# Antibody Fv designs against a lipocalin-like protein

The target was a lipocalin-like domain-containing protein from Bacteroidales.

Target sequence: MMKKCLCLIIYTIAFLSCTSKDGDWEPMEWEVDTSAYLKKDHIAVPESGGTYTLFCNNYATFWLSSVFEDGVQIETDSTVGSAAKGMWSSIEIRKNAMIVVISPNDGNLSRCLSVTPTAGDVFSSFIFNQKEKEN

Starting Fv, with heavy (HC) and light (LC) chains each numbered sequentially: VH: QVQLVQSGAEVKKPGSSVKVSCKASGGTFFPGAISWVRQAPGQGLEWMGGIIVMLDLTNYAQKFQGRVTITADESTSTAYMELSSLRSEDTAVYYCARLDDGNFQLAFWGQGTLVTVSS VL: DIVMTQSPDSLAVSLGERATINCKSSQSVRVTFNGKNLLAWYQQKPGQPPKLLIYWADTLESGVPDRFSGSGSGTDFTLTISSLQAEDVAVYYCQQKDSSGRTFGQGTKVEIK

Computed backbone of the complex, before any changes:
Amino acid sequence: MMKKCLCLIIYTIAFLSCTSKDGDWEPMEWEVDTSAYLKKDHIAVPESGGTYTLFCNNYATFWLSSVFEDGVQIETDSTVGSAAKGMWSSIEIRKNAMIVVISPNDGNLSRCLSVTPTAGDVFSSFIFNQKEKEN
Amino acid sequence: QVQLVQSGAEVKKPGSSVKVSCKASGGTFFPGAISWVRQAPGQGLEWMGGIIVMLDLTNYAQKFQGRVTITADESTSTAYMELSSLRSEDTAVYYCARLDDGNFQLAFWGQGTLVTVSS
Amino acid sequence: DIVMTQSPDSLAVSLGERATINCKSSQSVRVTFNGKNLLAWYQQKPGQPPKLLIYWADTLESGVPDRFSGSGSGTDFTLTISSLQAEDVAVYYCQQKDSSGRTFGQGTKVEIK
């Protein structure tokens, strides 16, 4: 009885996450676990950091076009751009998910992580603004 | 350093089809997007369509919808463009070009393939 | 469905002088809330494939001389060559990109006067 409801939910989620059809580059569509922090492509990050999982609903996978920590470019992995590790952040692409980990900010200056995921001829932009440690 | 090498020039009769190849060397073909752009003699550039190779997803300009088929073979790092029902106005140089993932523009171009359609 | 219109179609400029090419789109090419414009400029010399010069309307591609610059926003864009050199004789194309693909302007031929 509960198995039928679960199968319907799983099937519906999988159906809603279909890849783009032939003939059009649909814009990348995203869902975020912590929607309260996402305001027009900006995510507010507390001084303690956090882990942020962003799901792309309409492309089966994607890769990193660019990653910047305070304007400094972070090198992506050499083969597919599926991961990047900076001084205080890391990003990993797993299927349709982008997992962003931001370490605590022990400094007295706020800091910014800029991430551009892409599925080729389409892309998105996310900015993570992390608060400084207050004295 | 990415290089795109295209197949040689072709002469075709009206009503036939042509298939142009584009092989990547000296860099990664995958996962990038490949576009096909043509240029008739003395005329401007015309985008025909493209493919996102990793996802096997295509997009075609409306003008060519139904006549163009773009494919790719990751194992050989080769993309293909096939244009059917050829007419004299399809006489052009056909270019493949690879998108730069960093700026989303066509940064790497093949040498071009002249296709001549004549009776 | 976006139409890209360049002006002039042909331009003759003396060596060392300024060349200015205009590009108008029938619709805005702005792709983000913060004003980024997804517009590029290409140079094509006779017998050669096009070469990317400028992306995001105003950013020079690596290896492009700084005498080239791009400007504009929304629907109106300009490519400027501050001091024309002999090797700059070419046809120049603007190009927009959207979800339907890419559209080029008709091209502007730049010659030495």
């Amino acid at each position: 009885m509960m198995k039928k409801c679960l199968c319907l939910i799983i099937y519906t989620i999988a159906f809603l996450s279909c890849t783009s059809k032939d003939g059009d580059w649909e814009p990348m569509e995203w869902e975020v676990d912590t929607s309260a922090y996402l305001k027009k492509d900006h995510i507010a990050v507390p001084e303690s950091g956090g882990t942020y999982t962003l799901f792309c609903n309409n492309y089966a996978t994607f890769w990193l076009s660019s990653v910047f920590e305070d304007g400094v470019q972070i090198e992506t992995d050499s083969t597919v751009g599926s991961a990047a590790k900076g001084m205080w952040s890391s990003i990993e692409i797993r299927k349709n998910a982008m997992i962003v980990v931001i370490s605590p900010n022990d400094g007295n200056l706020s800091r910014c992580l800029s991430v551009t995921p892409t599925a080729g001829d389409v892309f998105s932009s996310f900015i993570f603004n992390q608060k400084e440690k207050e004295n | 350093q990415v290089q795109l090498v295209q197949s040689g020039a072709e002469v075709k009769k009206p009503g036939s089809s042509v298939k142009v190849s584009c092989k990547a060397s000296g860099g990664t073909f995958f996962p990038g997007a490949i576009s096909w752009v043509r240029q008739a003699p003395g005329q401007g550039l015309e985008w025909m369509g493209g493919i996102i190779v990793m996802l096997d997803l295509t997009n075609y300009a409306q003008k060519f919808q139904g006549r163009v088929t773009i494919t790719a073979d990751e194992s050989t790092s080769t993309a293909y463009m096939e244009l059917s029902s050829l007419r004299s106005e399809d006489t052009a140089v056909y270019y493949c070009a690879r998108l730069d993932d960093g700026n989303f523009q066509l940064a790497f171009w093949g040498q071009g393939t002249l296709v001549t359609v004549s009776s | 469905d976006i139409v890209m219109t360049q002006s002039p179609d042909s331009l003759a400029v003396s060596l060392g002088e300024r060349a200015t090419i205009n590009c108008k789109s029938s619709q805005s090419v702005r792709v983000t809330f913060n004003g980024k414009n997804l517009l590029a400029w290409y140079q094509q010399k006779p017998g050669q494939p096009p070469k990317l010069l400028i992306y995001w309307a105003d950013t020079l591609e690596s290896g492009v001389p700084d005498r080239f610059s791009g400007s504009g926003s929304g629907t109106d864009f300009t490519l400027t060559i501050s001091s024309l050199q002999a090797e700059d004789v070419a046809v120049y194309y603007c190009q927009q990109k959207d979800s339907s693909g890419r559209t080029f302007g008709q091209g502007t031929k730049v010659e030495i006067k």

All structures and effects on binding were computed, not measured.

1. The first design changed HC leucine 55 to tyrosine and LC lysine 97 to arginine. Predicted binding was far weaker than for its parent, the starting Fv. HC Leu55 had rested against target Tyr59, while LC Lys97 had held target Asp121 by a salt bridge and a hydrogen bond to its backbone. The new complex could not be modelled reliably. Arginine preserved the charge, so size or geometry at either site may have been the problem.

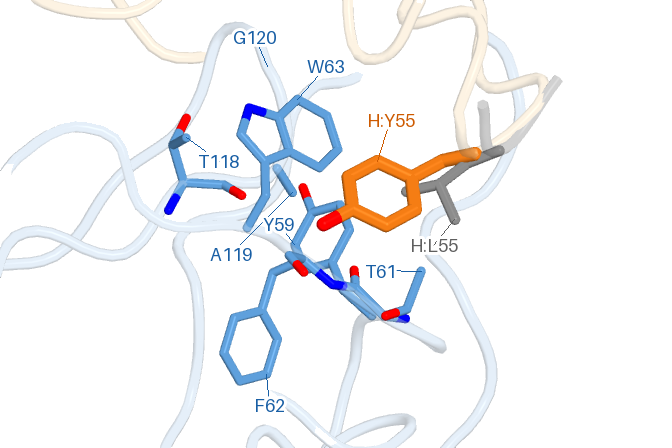
HC leucine 55 (gray) to tyrosine (orange), overlaid on the parent's pose, with target residues including Tyr59, Thr61 and Ala119 in blue. Only one of the repeated predictions is pictured each time, with dashes for its possible hydrogen bonds; the text follows the consensus of the predictions, so the two can differ.

2. Replacing HC leucine 99 with histidine, HC phenylalanine 104 with glutamate and LC serine 99 with alanine was predicted to diminish binding greatly. In the parent, HC Phe104 lay across target Ser65, Thr116, Thr118 and Phe123, HC Leu99 met target Gly120, and LC Ser99 bonded backbone to backbone with target Trp25. No dependable pose emerged, but putting a charge in place of a well-packed ring was a plausible cost.

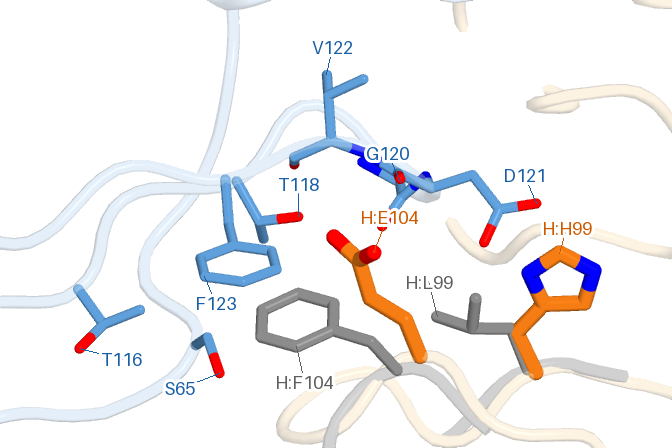
HC phenylalanine 104 to glutamate and HC leucine 99 to histidine, on the parent's pose near target Thr118, Gly120 and Phe123.

3. With HC glycine 50 to leucine and LC valine 31 to alanine, the design ranked worse. HC Gly50 had only grazed target Trp25, and LC Val31 had packed against target Phe123. The new contacts were uncertain. Leucine may have crowded a tight spot, or alanine may have left too little hydrophobic surface against the target's ring.

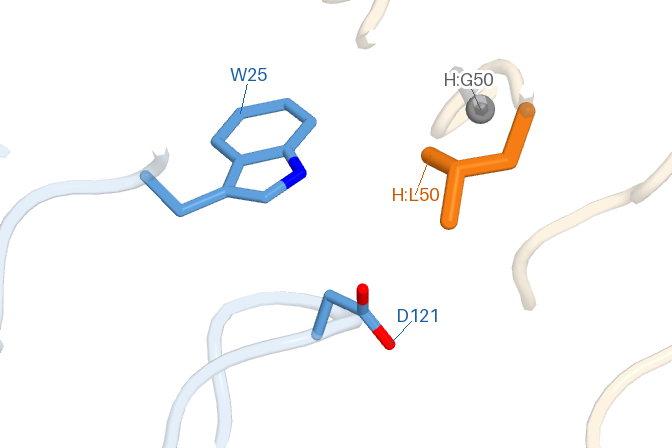
HC glycine 50 to leucine, beside target Trp25 and Asp121.

4. HC proline 31 to glutamate, paired with HC phenylalanine 104 to leucine, came out far behind in the prediction. HC Pro31 had leaned on target Trp63, and neither new side chain could be placed with confidence. Leucine, though hydrophobic, lacked the broad face that had spanned target Ser65 to Phe123, but the glutamate could also have been responsible.

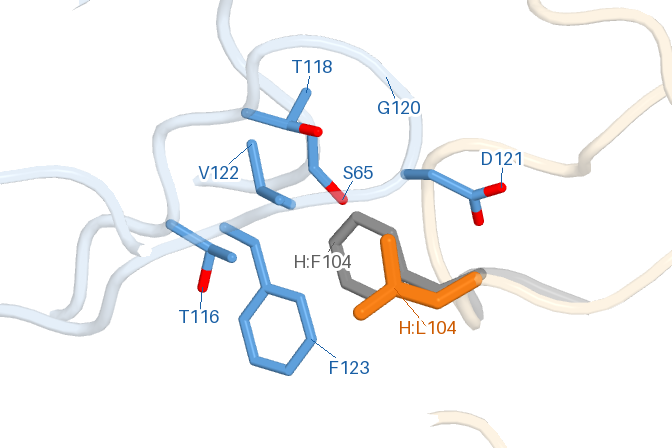
HC phenylalanine 104 to leucine, on the parent's pose near target Ser65, Thr116, Thr118 and Phe123.

5. Changing HC phenylalanine 30 to asparagine and LC serine 99 to threonine left predicted binding about the same. HC Asn30 gave up a marginal contact with target Thr79. LC Thr99 kept the backbone hydrogen bond to target Trp25, which needed no particular side chain, and added packing on target Pro27. Neither replacement was kept.

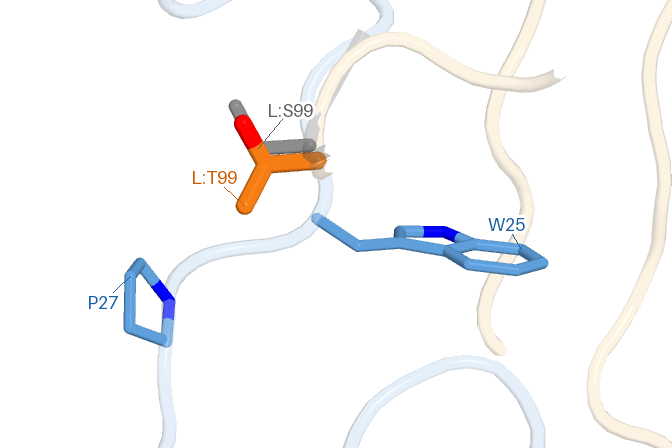
LC serine 99 to threonine, with target Trp25 and Pro27.

6. This design combined HC leucine 55 to aspartate, HC asparagine 59 to tyrosine, HC phenylalanine 104 to leucine and LC serine 99 to arginine. The modelled interaction got much weaker. HC Asn59 had fitted along target Gly23, Asp24 and Trp25, hydrogen bonding to the Asp24 backbone. With that small amide, the HC Phe104 ring and the leucine on target Tyr59 all gone, and no trustworthy pose, no single cause could be identified.

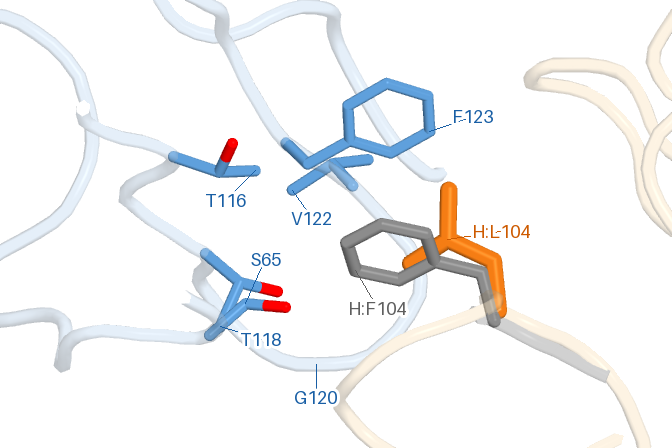
HC phenylalanine 104 to leucine, overlaid on the parent's pose among target Ser65, Thr116, Thr118 and Phe123.

7. HC leucine 57 to lysine, LC valine 31 to leucine and LC serine 99 to valine together ranked better, and this design became the parent. The partners stayed the same: HC Lys57 packed on target Tyr59, LC Leu31 on target Phe123, and LC Val99 retained the backbone bond to target Trp25. The contacts therefore did not explain the gain, although lysine may have suited the acidic target loop nearby.

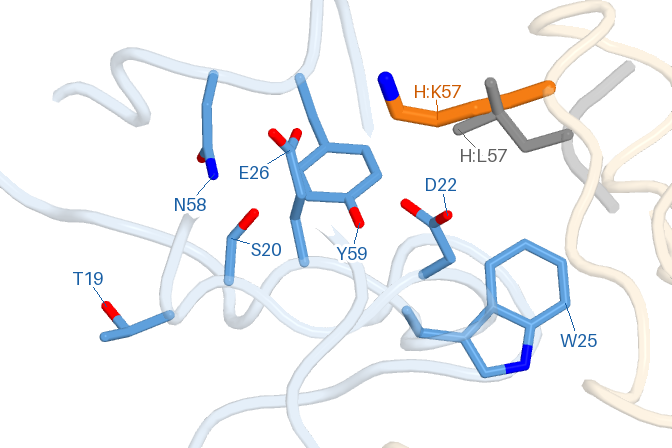
HC leucine 57 to lysine, with target Asp22, Trp25, Glu26 and Tyr59.

8. Predicted binding was stronger after HC proline 31 to arginine and LC phenylalanine 33 to isoleucine, and both were carried forward. HC Arg31 kept proline's contact with target Trp63, extended to Ser78 and Val80, and hydrogen bonded to the backbone of Ser78 and Thr79. Its length and hydrogen-bond donors probably suited that loop. At LC position 33, packing shifted from target Ser125 to Phe123 and Ser124. Elsewhere, HC Thr58 gained a backbone hydrogen bond to target Trp25, while HC Phe30 and HC Ala33 lost packing contacts.

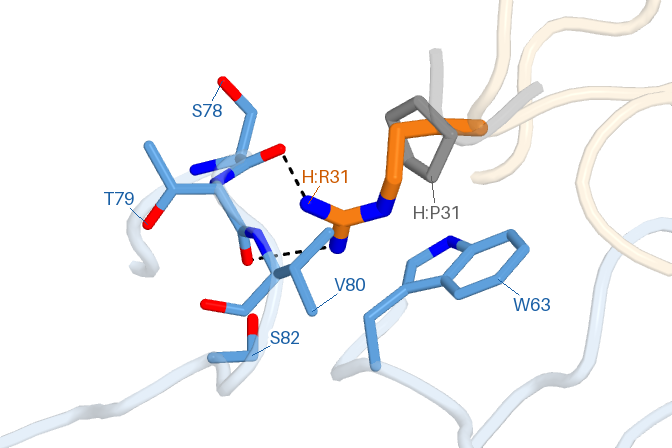
HC proline 31 to arginine, with target Trp63, Ser78, Thr79 and Val80.

9. HC leucine 55 to glutamine and HC glycine 102 to arginine were jointly predicted to boost binding, giving a new parent. HC Gln55 still lay against target Tyr59, but also packed on Ala119 and hydrogen bonded to Thr61 and to the backbones of both Thr61 and Ala119. Its amide apparently satisfied polar groups that leucine could not. HC Arg102 bonded through its own backbone to target Ser65, which glycine had only brushed. HC Ile52 gained contact with target Asp121, and the HC Thr58 bond disappeared.

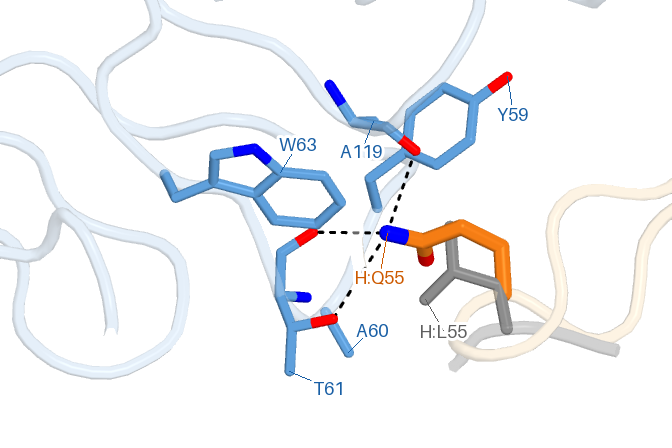
HC leucine 55 to glutamine, with target Tyr59, Thr61 and Ala119.

10. A design carrying HC isoleucine 52 to tryptophan and HC asparagine 59 to leucine ranked far worse. HC Ile52 had sat among target Trp25, Gly120 and Asp121, where an indole may have been too large. Leucine also had no side-chain group to replace the hydrogen bond from HC Asn59 to the target Asp24 backbone. Without a reliable pose, both explanations remained inferences.

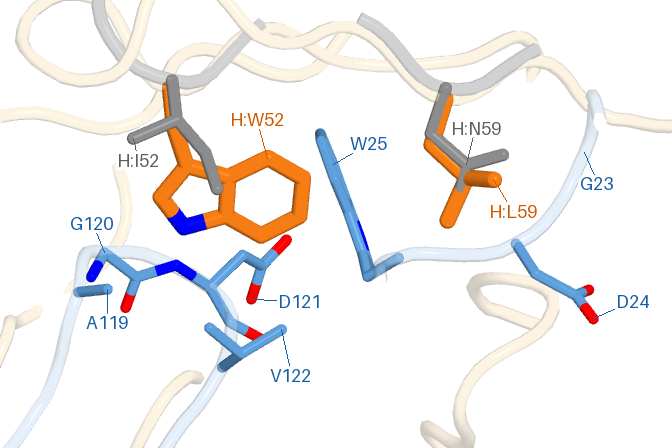
HC isoleucine 52 to tryptophan and HC asparagine 59 to leucine, on the parent's pose near target Asp24, Trp25 and Asp121.

11. HC phenylalanine 30 to serine with LC asparagine 34 to histidine came out level in the prediction, so the parent stayed. Neither residue at HC position 30 made a lasting contact. LC Asn34 had skimmed target Phe123 and Ser125, whereas histidine hydrogen bonded to target Ser66 and Ser114 and packed on Phe68. Losses may have offset this: HC Arg102 lost its bond to target Ser65, HC Phe104 its packing on Thr116, and LC Ile33 its packing on Ser124.

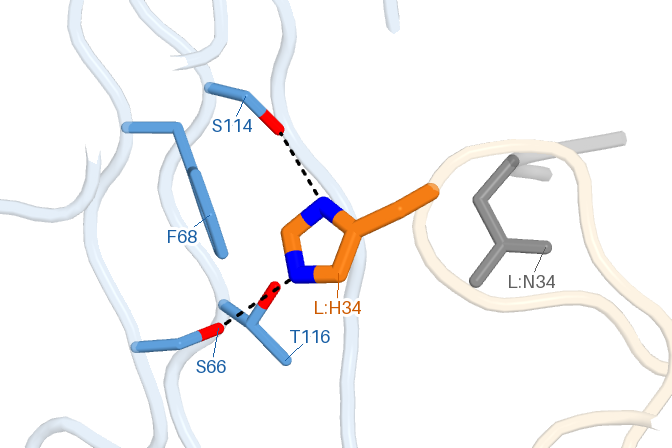
LC asparagine 34 to histidine, with the parent overlaid on the new pose near target Ser66, Phe68 and Ser114.

12. The replacements were HC threonine 28 to isoleucine, HC glycine 32 to alanine, HC alanine 33 to threonine and HC methionine 54 to alanine. The modelled interaction got stronger, and all four entered the parent. HC Thr33 packed against target Asp121, which alanine had scarcely reached, and HC Ala54 still met target Trp63 despite its smaller size. HC Ile28 and HC Ala32 made little or no contact. HC Phe30 settled onto target Thr61, while HC Gln55 lost its packing on target Ala119 and HC Asn59 its bond to Asp24. A closer fit around target Asp121 may have contributed.

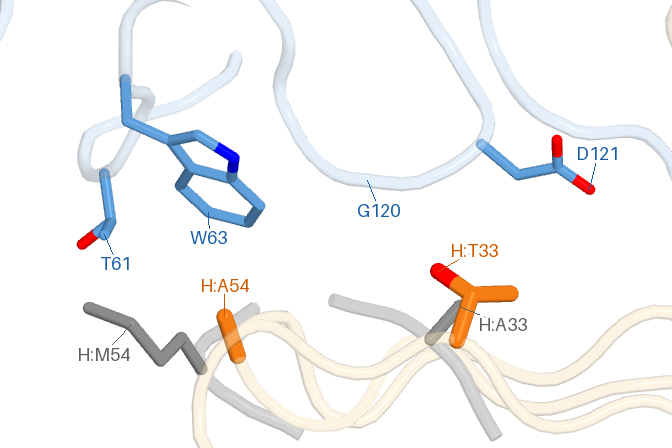
HC methionine 54 to alanine and HC alanine 33 to threonine, with target Thr61, Trp63, Gly120 and Asp121.

13. After HC phenylalanine 104 to asparagine and LC isoleucine 33 to valine, predicted binding was far weaker. HC Asn104 retained target Phe123 but no longer covered the strand residues Ser65, Thr116 and Thr118. LC Val33 moved from target Phe123 and Ser124 to Asp41 and Ser125, and HC Arg31 lost its bond to the target Ser78 backbone. Thinner packing over the strands and around target Phe123 was the likely cost.

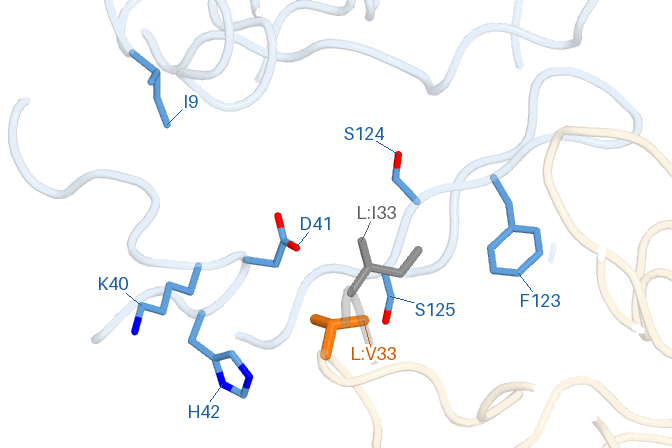
LC isoleucine 33 to valine, with target Asp41, Phe123, Ser124 and Ser125.

14. HC arginine 102 to tyrosine, HC phenylalanine 104 to isoleucine and LC leucine 38 to phenylalanine put the design far behind in the prediction. HC Tyr102 made a backbone hydrogen bond to target Ser65, packed on Ser66 and Gln73, and hydrogen bonded to Gln73, where arginine had made little contact. LC Phe38 stayed on target Phe123. However, HC Ile104 reached only Phe123, and LC Lys97 lost its salt bridge to target Asp121. These losses seemed to outweigh the added contacts.

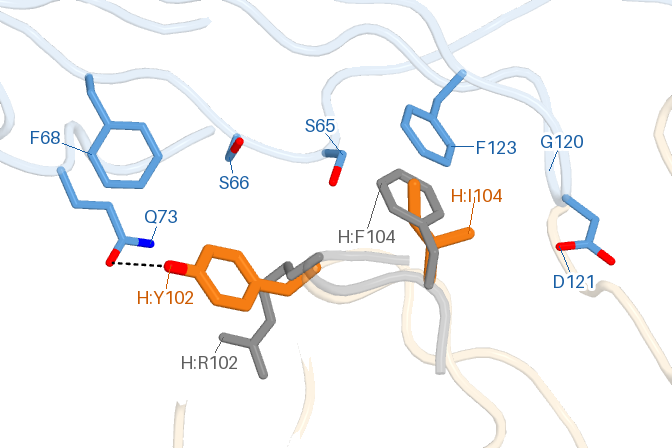
HC phenylalanine 104 to isoleucine and HC arginine 102 to tyrosine, with target Ser65, Ser66, Gln73 and Phe123.

15. Combining HC isoleucine 51 to tryptophan, HC asparagine 59 to serine, HC arginine 102 to aspartate and LC serine 100 to lysine was predicted to diminish binding. HC Ser59 bonded to the target Gly23 backbone and kept Trp25, but no longer packed on Gly23 or Asp24. HC Ile52 also came away from target Gly120. The other three replaced positions remained peripheral, so reduced packing was a possible cause, though charge or loop shape could have mattered too.

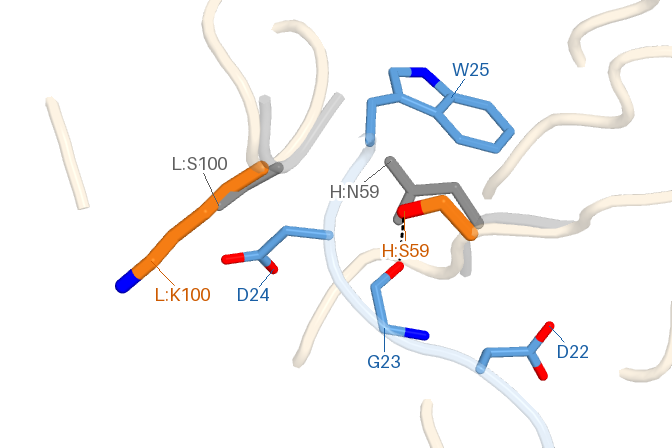
HC asparagine 59 to serine and LC serine 100 to lysine, with target Gly23, Asp24 and Trp25.

16. With HC glutamine 105 to methionine and LC asparagine 34 to histidine, the modelled interaction was essentially unchanged, and neither was retained. HC position 105 had no stable target contact before or after. LC His34 packed on target Phe68, but HC Phe104 lost target Thr116, LC Trp56 lost Phe123, and LC Val99 lost its backbone bond to Trp25.

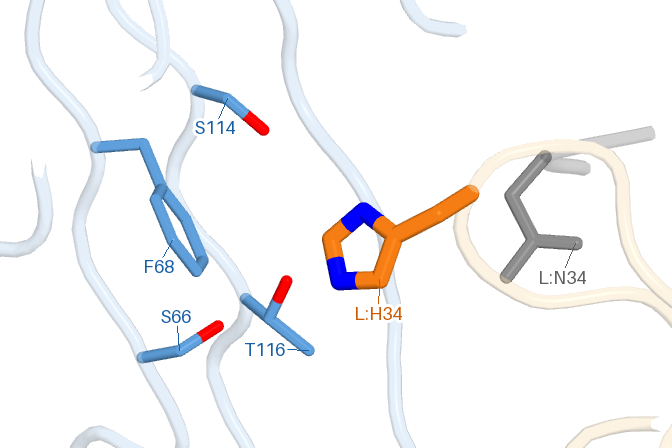
LC asparagine 34 to histidine, with the parent laid onto the new pose beside target Ser66, Phe68 and Thr116.

17. HC phenylalanine 30 to serine and LC asparagine 34 to histidine, now made on design 12, ranked about the same as that parent and were not kept. HC Ser30 gave up the packing on target Thr61, while LC His34 bonded to target Ser66 and packed on Phe68. HC Thr33 gained a bond to the target Asp121 backbone, but HC Phe104 again lost Thr116 and LC Trp56 lost Phe123. Each design with this histidine appeared to trade one set of contacts for another.

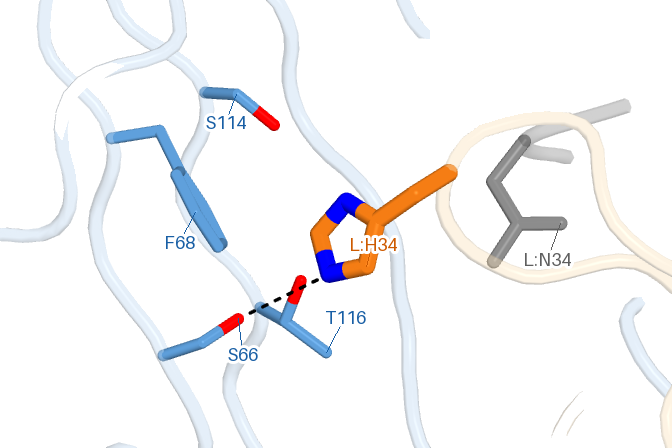
LC asparagine 34 to histidine, with the parent superposed on the new pose near target Ser66, Phe68 and Ser114.

Design 12 was the best overall, with predicted binding far stronger than that of the starting Fv and a confidently modelled interface. It carried the replacements from designs 7, 8, 9 and 12.

Final sequence: VH: QVQLVQSGAEVKKPGSSVKVSCKASGGIFFRATISWVRQAPGQGLEWMGGIIVAQDKTNYAQKFQGRVTITADESTSTAYMELSSLRSEDTAVYYCARLDDRNFQLAFWGQGTLVTVSS VL: DIVMTQSPDSLAVSLGERATINCKSSQSVRLTINGKNLLAWYQQKPGQPPKLLIYWADTLESGVPDRFSGSGSGTDFTLTISSLQAEDVAVYYCQQKDVSGRTFGQGTKVEIK

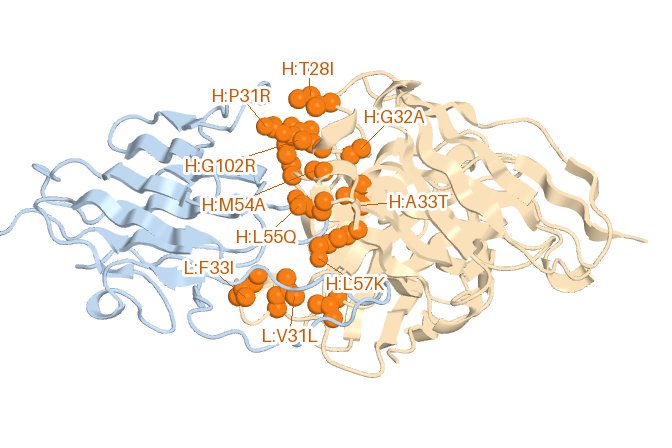
The final complex, with the target in pale blue, the binder in pale orange and side chains that differ from the start as orange spheres.

The predictions most consistently favored keeping phenylalanine at HC position 104, spanning target Ser65, Thr116, Thr118 and Phe123. Every design that replaced it ranked far worse, although none changed it alone. Hydrophobic side chains at LC positions 31, 33, 38 and 56 completed the packing around target Phe123. Target Asp121 was paired with positive charges from LC Lys97 and LC Arg102, and flanked by the medium-sized HC Thr33, Ile52 and Leu99.

Around that core, the favored designs used long polar side chains that both packed and bonded: HC Arg31 at target Trp63 and Ser78, HC Gln55 at target Tyr59, Thr61 and Ala119, and HC Lys57 on target Tyr59 with a salt bridge to Glu26. Each arrived with other replacements, so the credit was shared. Beside target Trp25, the predictions favored retaining HC Asn59, while serine, threonine or valine could supply the backbone bond at LC position 99. They disfavored combinations that added bulk at HC positions 50 to 52, and did not reward new contacts at the edge that came with losses in the core.